# Mutating a minibinder against clostridial HPr

The target was the phosphocarrier protein HPr from Clostridia.

Target sequence: MLNKKFTIISAEGLHLRTAGILANELCKYDCDSEILYKGDMINAKSLLNIMAACIKCGDEIELQCNGIDEKEAIEKAEKLIASDFNVD

Starting minibinder: PSMAEELRELLEVFGVEPGSPRFRRIVEAGLRGDSRAIRRLLPDAAPILARDIVEIVRMARAEAEANQ

Structure prediction before any mutation:
Amino acid sequence: MLNKKFTIISAEGLHLRTAGILANELCKYDCDSEILYKGDMINAKSLLNIMAACIKCGDEIELQCNGIDEKEAIEKAEKLIASDFNVD
Amino acid sequence: PSMAEELRELLEVFGVEPGSPRFRRIVEAGLRGDSRAIRRLLPDAAPILARDIVEIVRMARAEAEANQ
């Protein structure tokens, strides 16, 4: 199991577009993926669950990945967040 | 930004142009609850995302109607 903290820098936070990009990418990995945010465990593979958490710009989250490809999943999430979800 | 605008931006990530026939088919499929049609129209989207898009299309419609 790997845990990593990220600060969300996107002006929209983790809302529809950014949550959709993150959730869809994490779905490509076999590991369990959860976000810890303000004491809640959120399914990081669900756009609706992430959006409902109302994660704002400037907030810190902790991504927890547990499975055979947990390292790859965390590394992909890191690249997405660092690029401000720029997938061009 | 409205949910309709955010949905448009998300679908552009998957190569769907706003106002295109493919865009309109996704919206129509979402309004009728047809996540299998959305999976065919968005082959790069995970199955759970296709189901979530159904709900987002319906929420965007409801938001637009509330703002009339």

All structures and effects on binding described here are computed predictions, and none has been tested experimentally.

1. The E6D variant was predicted to bind the target about as well as the starting design. In the binder's first helix, E6 had packed against target L16 and hydrogen-bonded to its backbone. The shorter aspartate kept the packing and bonded to target H15 instead. One polar contact apparently substituted for the other, and the starting design remained the incumbent, the best design so far.

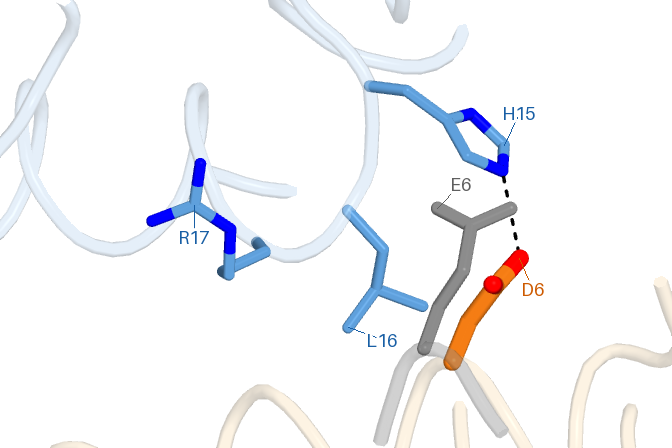
E6D beside target H15, L16 and R17, with the old side chain in gray, the new one in orange and the target's residues in blue. Throughout, dashed lines are the polar contacts of just the one model drawn; the text goes by what most predictions agree on, which may be fewer bonds.

2. With E6L, the binder was expected to hold the target far more loosely. The variant could not be placed reliably on HPr, so there were no new contacts to inspect. Leucine's side chain cannot form the hydrogen bonds that glutamate and aspartate had made, which suggested that this position needed a polar tip.

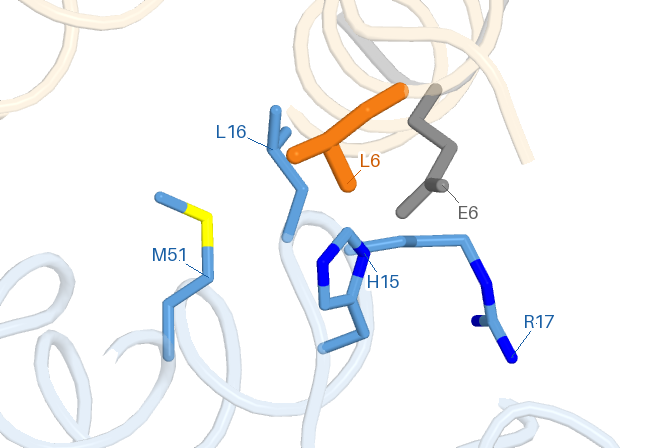
E6L laid onto the earlier design's pose, with target H15, L16, R17 and M51.

3. L49Q was worth a look because it impaired predicted binding. In the binder's fourth helix, L49 had rested against target N24 and L47. Glutamine stayed against L47 and hydrogen-bonded to the backbone of target K45 and L47, but left N24. Elsewhere, binder L10 traded target G20 for L47, binder V13 lost target V87, and binder I56 lost target L48. The new bonds probably did not repay the disturbed packing.

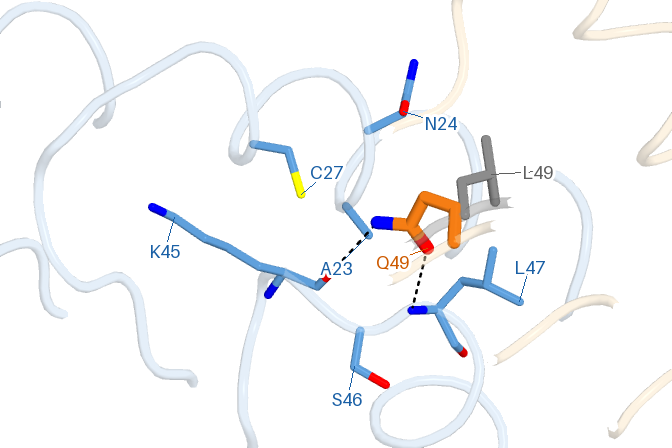
L49Q with target A23, N24, C27 and the K45 to L47 stretch.

4. The L10K variant was predicted to bind far less tightly than the incumbent. L10, in the binder's first helix, had lain against target L16 and G20. With lysine there, no dependable binding arrangement emerged. A likely reason was the cost of burying a charge against a nonpolar surface, perhaps made worse by the positive charge of nearby target R17.

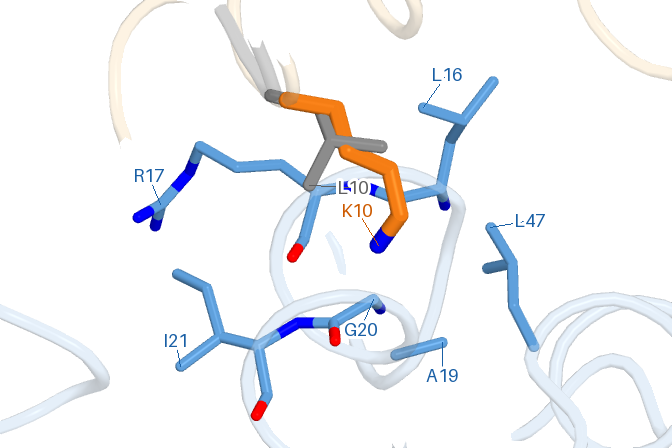
L10K superimposed on the earlier design's pose, with target L16, R17, A19, G20, I21 and L47.

5. For L10V, the forecast was a much looser hold on the target. Again the binder's position was uncertain. Valine is hydrophobic, but it is shorter than leucine and may have failed to reach target L16 and G20. Its branching next to the backbone also suits a helix less well. Being nonpolar was apparently not enough here.

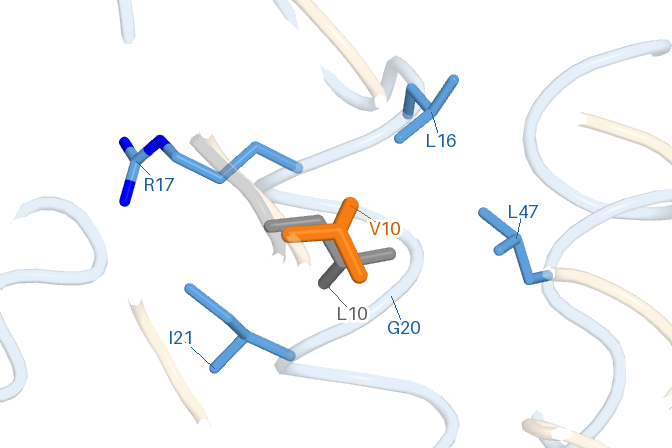
L10V overlaid on the earlier design's pose, with target L16, R17, G20, I21 and L47.

6. I56D merited attention because it sharply weakened predicted binding. From the binder's fourth helix, I56 had nestled among target L16, L47 and L48, while the aspartate variant gave no trustworthy complex. A carboxylate among these leucines would give up its surrounding water and find little to pair with, which plausibly explained the loss.

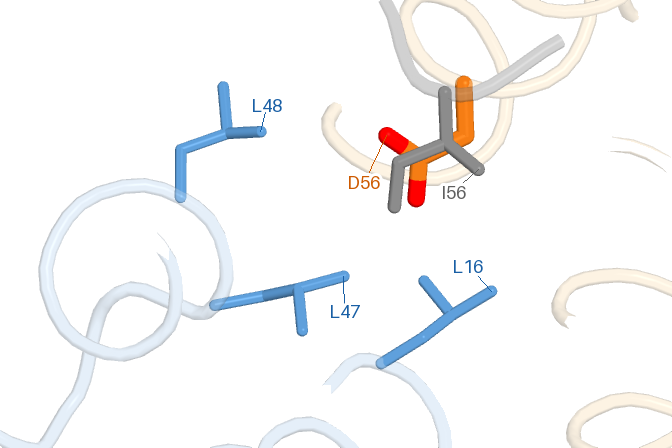
I56D with target L16, L47 and L48.

7. The E6Q variant was expected to bind more tightly than the incumbent. Glutamine exchanged glutamate's bond to the target L16 backbone for one to H15, and packed against both residues. Binder V13 also shifted its contact from target V87 to R17. Since aspartate had bonded to H15 without benefit and leucine had fared badly, the advantage may have come from combining length, hydrogen bonding and a neutral tip. E6Q became the incumbent.

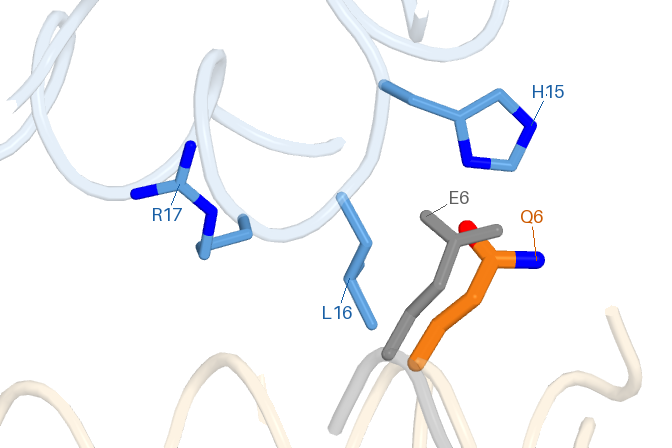
E6Q with target H15, L16 and R17.

8. With F14Y, the modeled grip on the target was far weaker. F14, in the binder's first helix, had leaned against target N24. Tyrosine adds only a hydroxyl group, yet the variant's placement became unreliable. The ring may have sat too snugly to accept an extra polar atom, though there were no new contacts to confirm this.

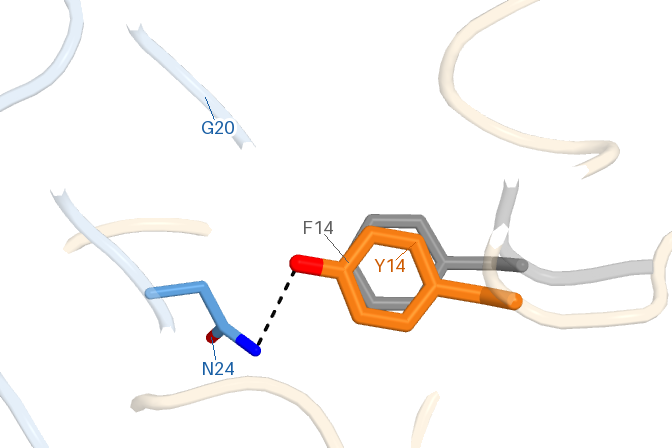
F14Y with target G20 and N24.

9. M3F was notable for a large drop in predicted binding. In the incumbent, M3 near the start of the binder's first helix had packed against target M51, whereas phenylalanine only grazed it. The rigid ring may have fitted less easily than flexible methionine, but this modest change in contact did not explain so large an effect.

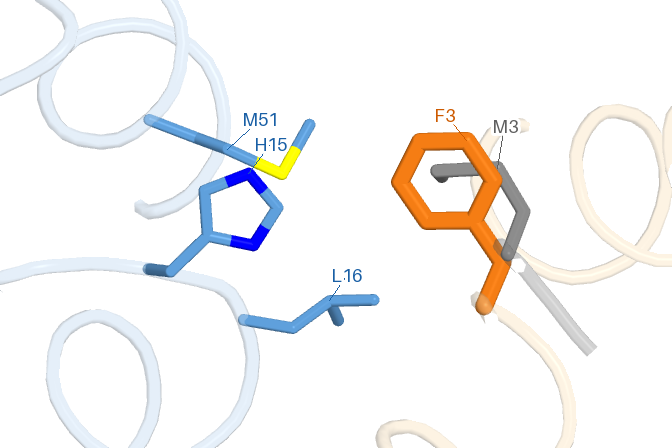
M3F with target H15, L16 and M51.

10. The L49Q variant, now built on the design carrying Q6, was predicted to bind far less tightly than the incumbent. Binder L49 had still been touching target N24 and L47, and this time its replacement left no credible docked structure. Glutamine had now lost in both backgrounds, which suggested that the site preferred a hydrophobic side chain.

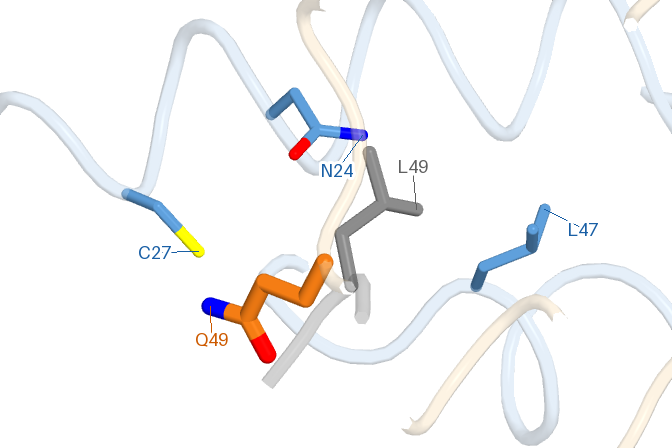
L49Q with target N24, C27 and L47.

11. For I48R, the prediction was much tighter binding. In the incumbent, I48 in the binder's fourth helix had touched only target S46. Arginine kept that contact and extended to target C27 and K45, while binder I56 moved from target L47 to M51. No salt bridge appeared, and K45 is itself positive, so the gain more likely came from the long side chain covering extra surface. The incumbent now carried E6Q/I48R.

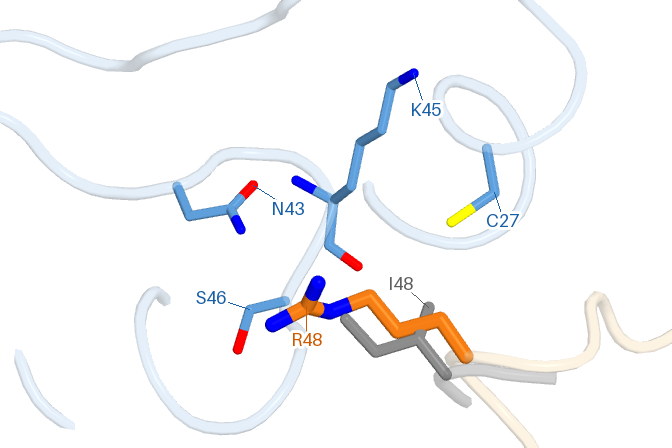
I48R with target C27, N43, K45 and S46.

12. L10F deserved a look because it improved predicted binding. In the incumbent, binder L10 had touched target L16, R17 and G20. Phenylalanine kept these and reached L47. Binder I56 regained target L47 as binder L49 lost it, and the backbone of binder D44 lost its hydrogen bond to target N24. Together with the lysine and valine results, this suggested a hollow over the small G20 that rewarded nonpolar bulk. E6Q/L10F/I48R became the incumbent.

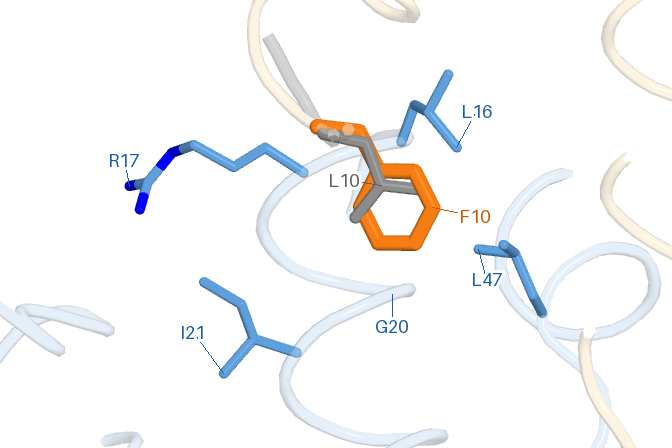
L10F with target L16, R17, G20, I21 and L47.

13. The M3L variant was expected to bind about as well as the incumbent. Leucine only brushed target L16 and M51, where methionine had packed against M51, and binder E9 picked up a contact with target R17. Both leucine and phenylalanine had loosened the M51 contact, so their different outcomes may have reflected side-chain size and shape instead. M3 stayed.

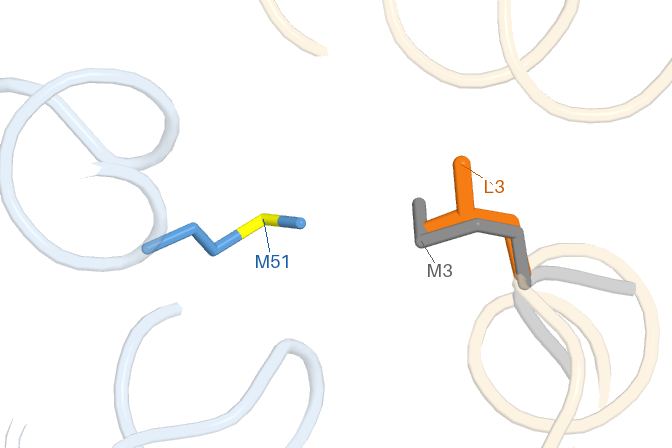
M3L with target M51.

14. With E55V, the binder was modeled as holding the target much as before. In the binder's fourth helix, glutamate and valine each packed against target L48, and nothing else at the interface changed. The contact probably relied on the carbon portion of the side chain, with the charge contributing little. E55 was retained.

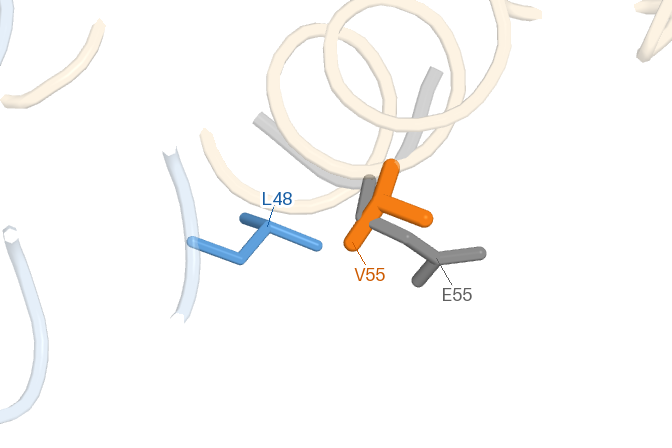
E55V with target L48.

15. A46S was of interest because it reduced predicted binding. A46, in the binder loop before the fourth helix, had touched target C27 and hydrogen-bonded to target N24 through its backbone. Serine kept both and added a side-chain bond to N24. Contacts from binder E9, D44 and L49 to target R17, N24 and L47, respectively, also returned. However, binder F10 lost target L47 and binder F14 lost target N24, and that aromatic packing may have been worth more than the gains.

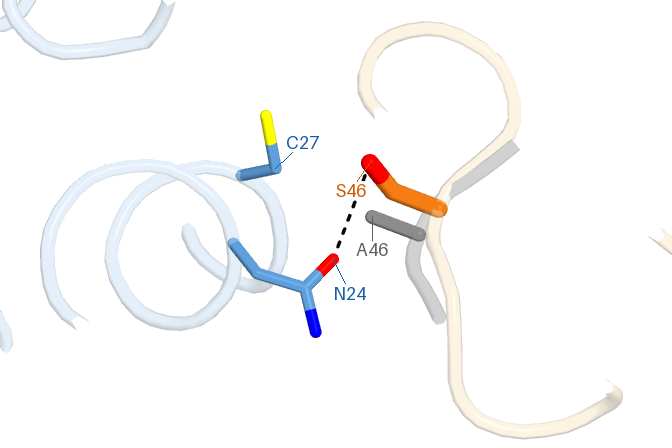
A46S with target N24 and C27.

16. The A46N variant was predicted to bind far less tightly than the incumbent. Like serine, asparagine kept alanine's contacts and added a hydrogen bond to target N24, while binder F10 and F14 again lost their hold on target L47 and N24. This time binder I56 also came away from L47. A larger polar side chain in this loop seemed to displace the packing around it, so A46 stayed.

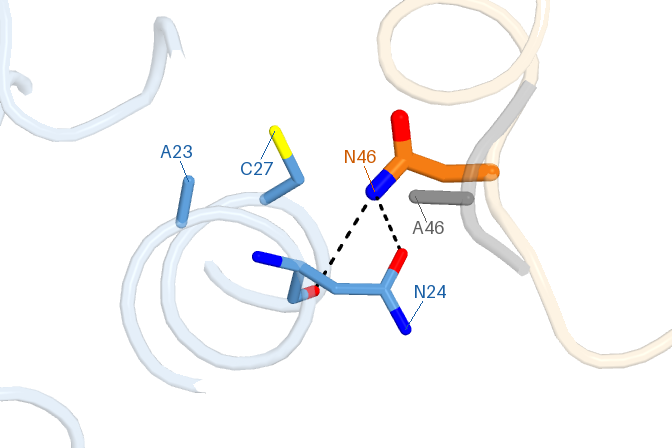
A46N with target A23, N24 and C27.

The best design overall was E6Q/L10F/I48R. It was predicted to bind far better than the starting minibinder, and its interface was modeled with confidence.

Final sequence: PSMAEQLREFLEVFGVEPGSPRFRRIVEAGLRGDSRAIRRLLPDAAPRLARDIVEIVRMARAEAEANQ

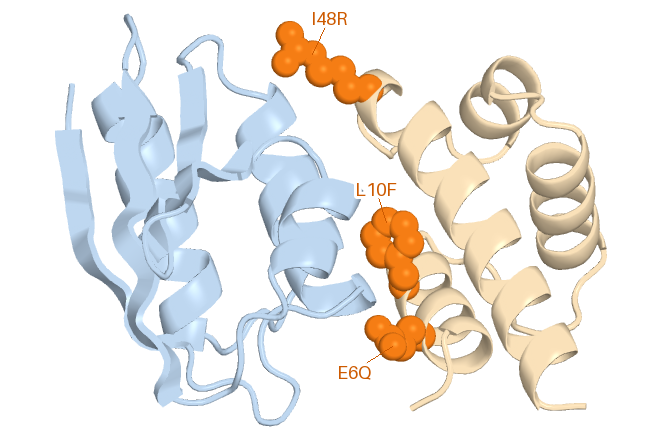
The whole final complex, with the target in pale blue, the binder in pale orange and the side chains that differ from the start as orange spheres.

For this target, the predictions favored hydrophobic coverage of the helical surface formed by L16, G20, L47, L48 and M51. Binder position 10 did best with a large nonpolar ring spanning target L16 to L47, and poorly with lysine or valine. Binder I56 sat among the target's leucines and did not tolerate aspartate. Near target N24, binder F14 and L49 were both preferred over more polar replacements.

Around that core, the predictions favored a long, neutral, polar side chain at binder position 6. In the final model, Q6 lay against target H15 and L16 and hydrogen-bonded to the L16 backbone. Position 48 benefited most, from an arginine reaching target C27, even though it sat near the like charge of target K45. Position 46 was best left as a small alanine, with its backbone bonded to target N24. Binder V13, against target R17 and I21, and binder D52, bonded to the target L47 backbone, also supported the interface but were never varied.

There was some freedom at position 55, which accepted valine, and position 3, which accepted leucine but not phenylalanine. The changes the predictions argued against were charges in the hydrophobic core, loss of the polar tip at position 6, and extra hydrogen bonds at positions 46 or 49 that came at the expense of packing.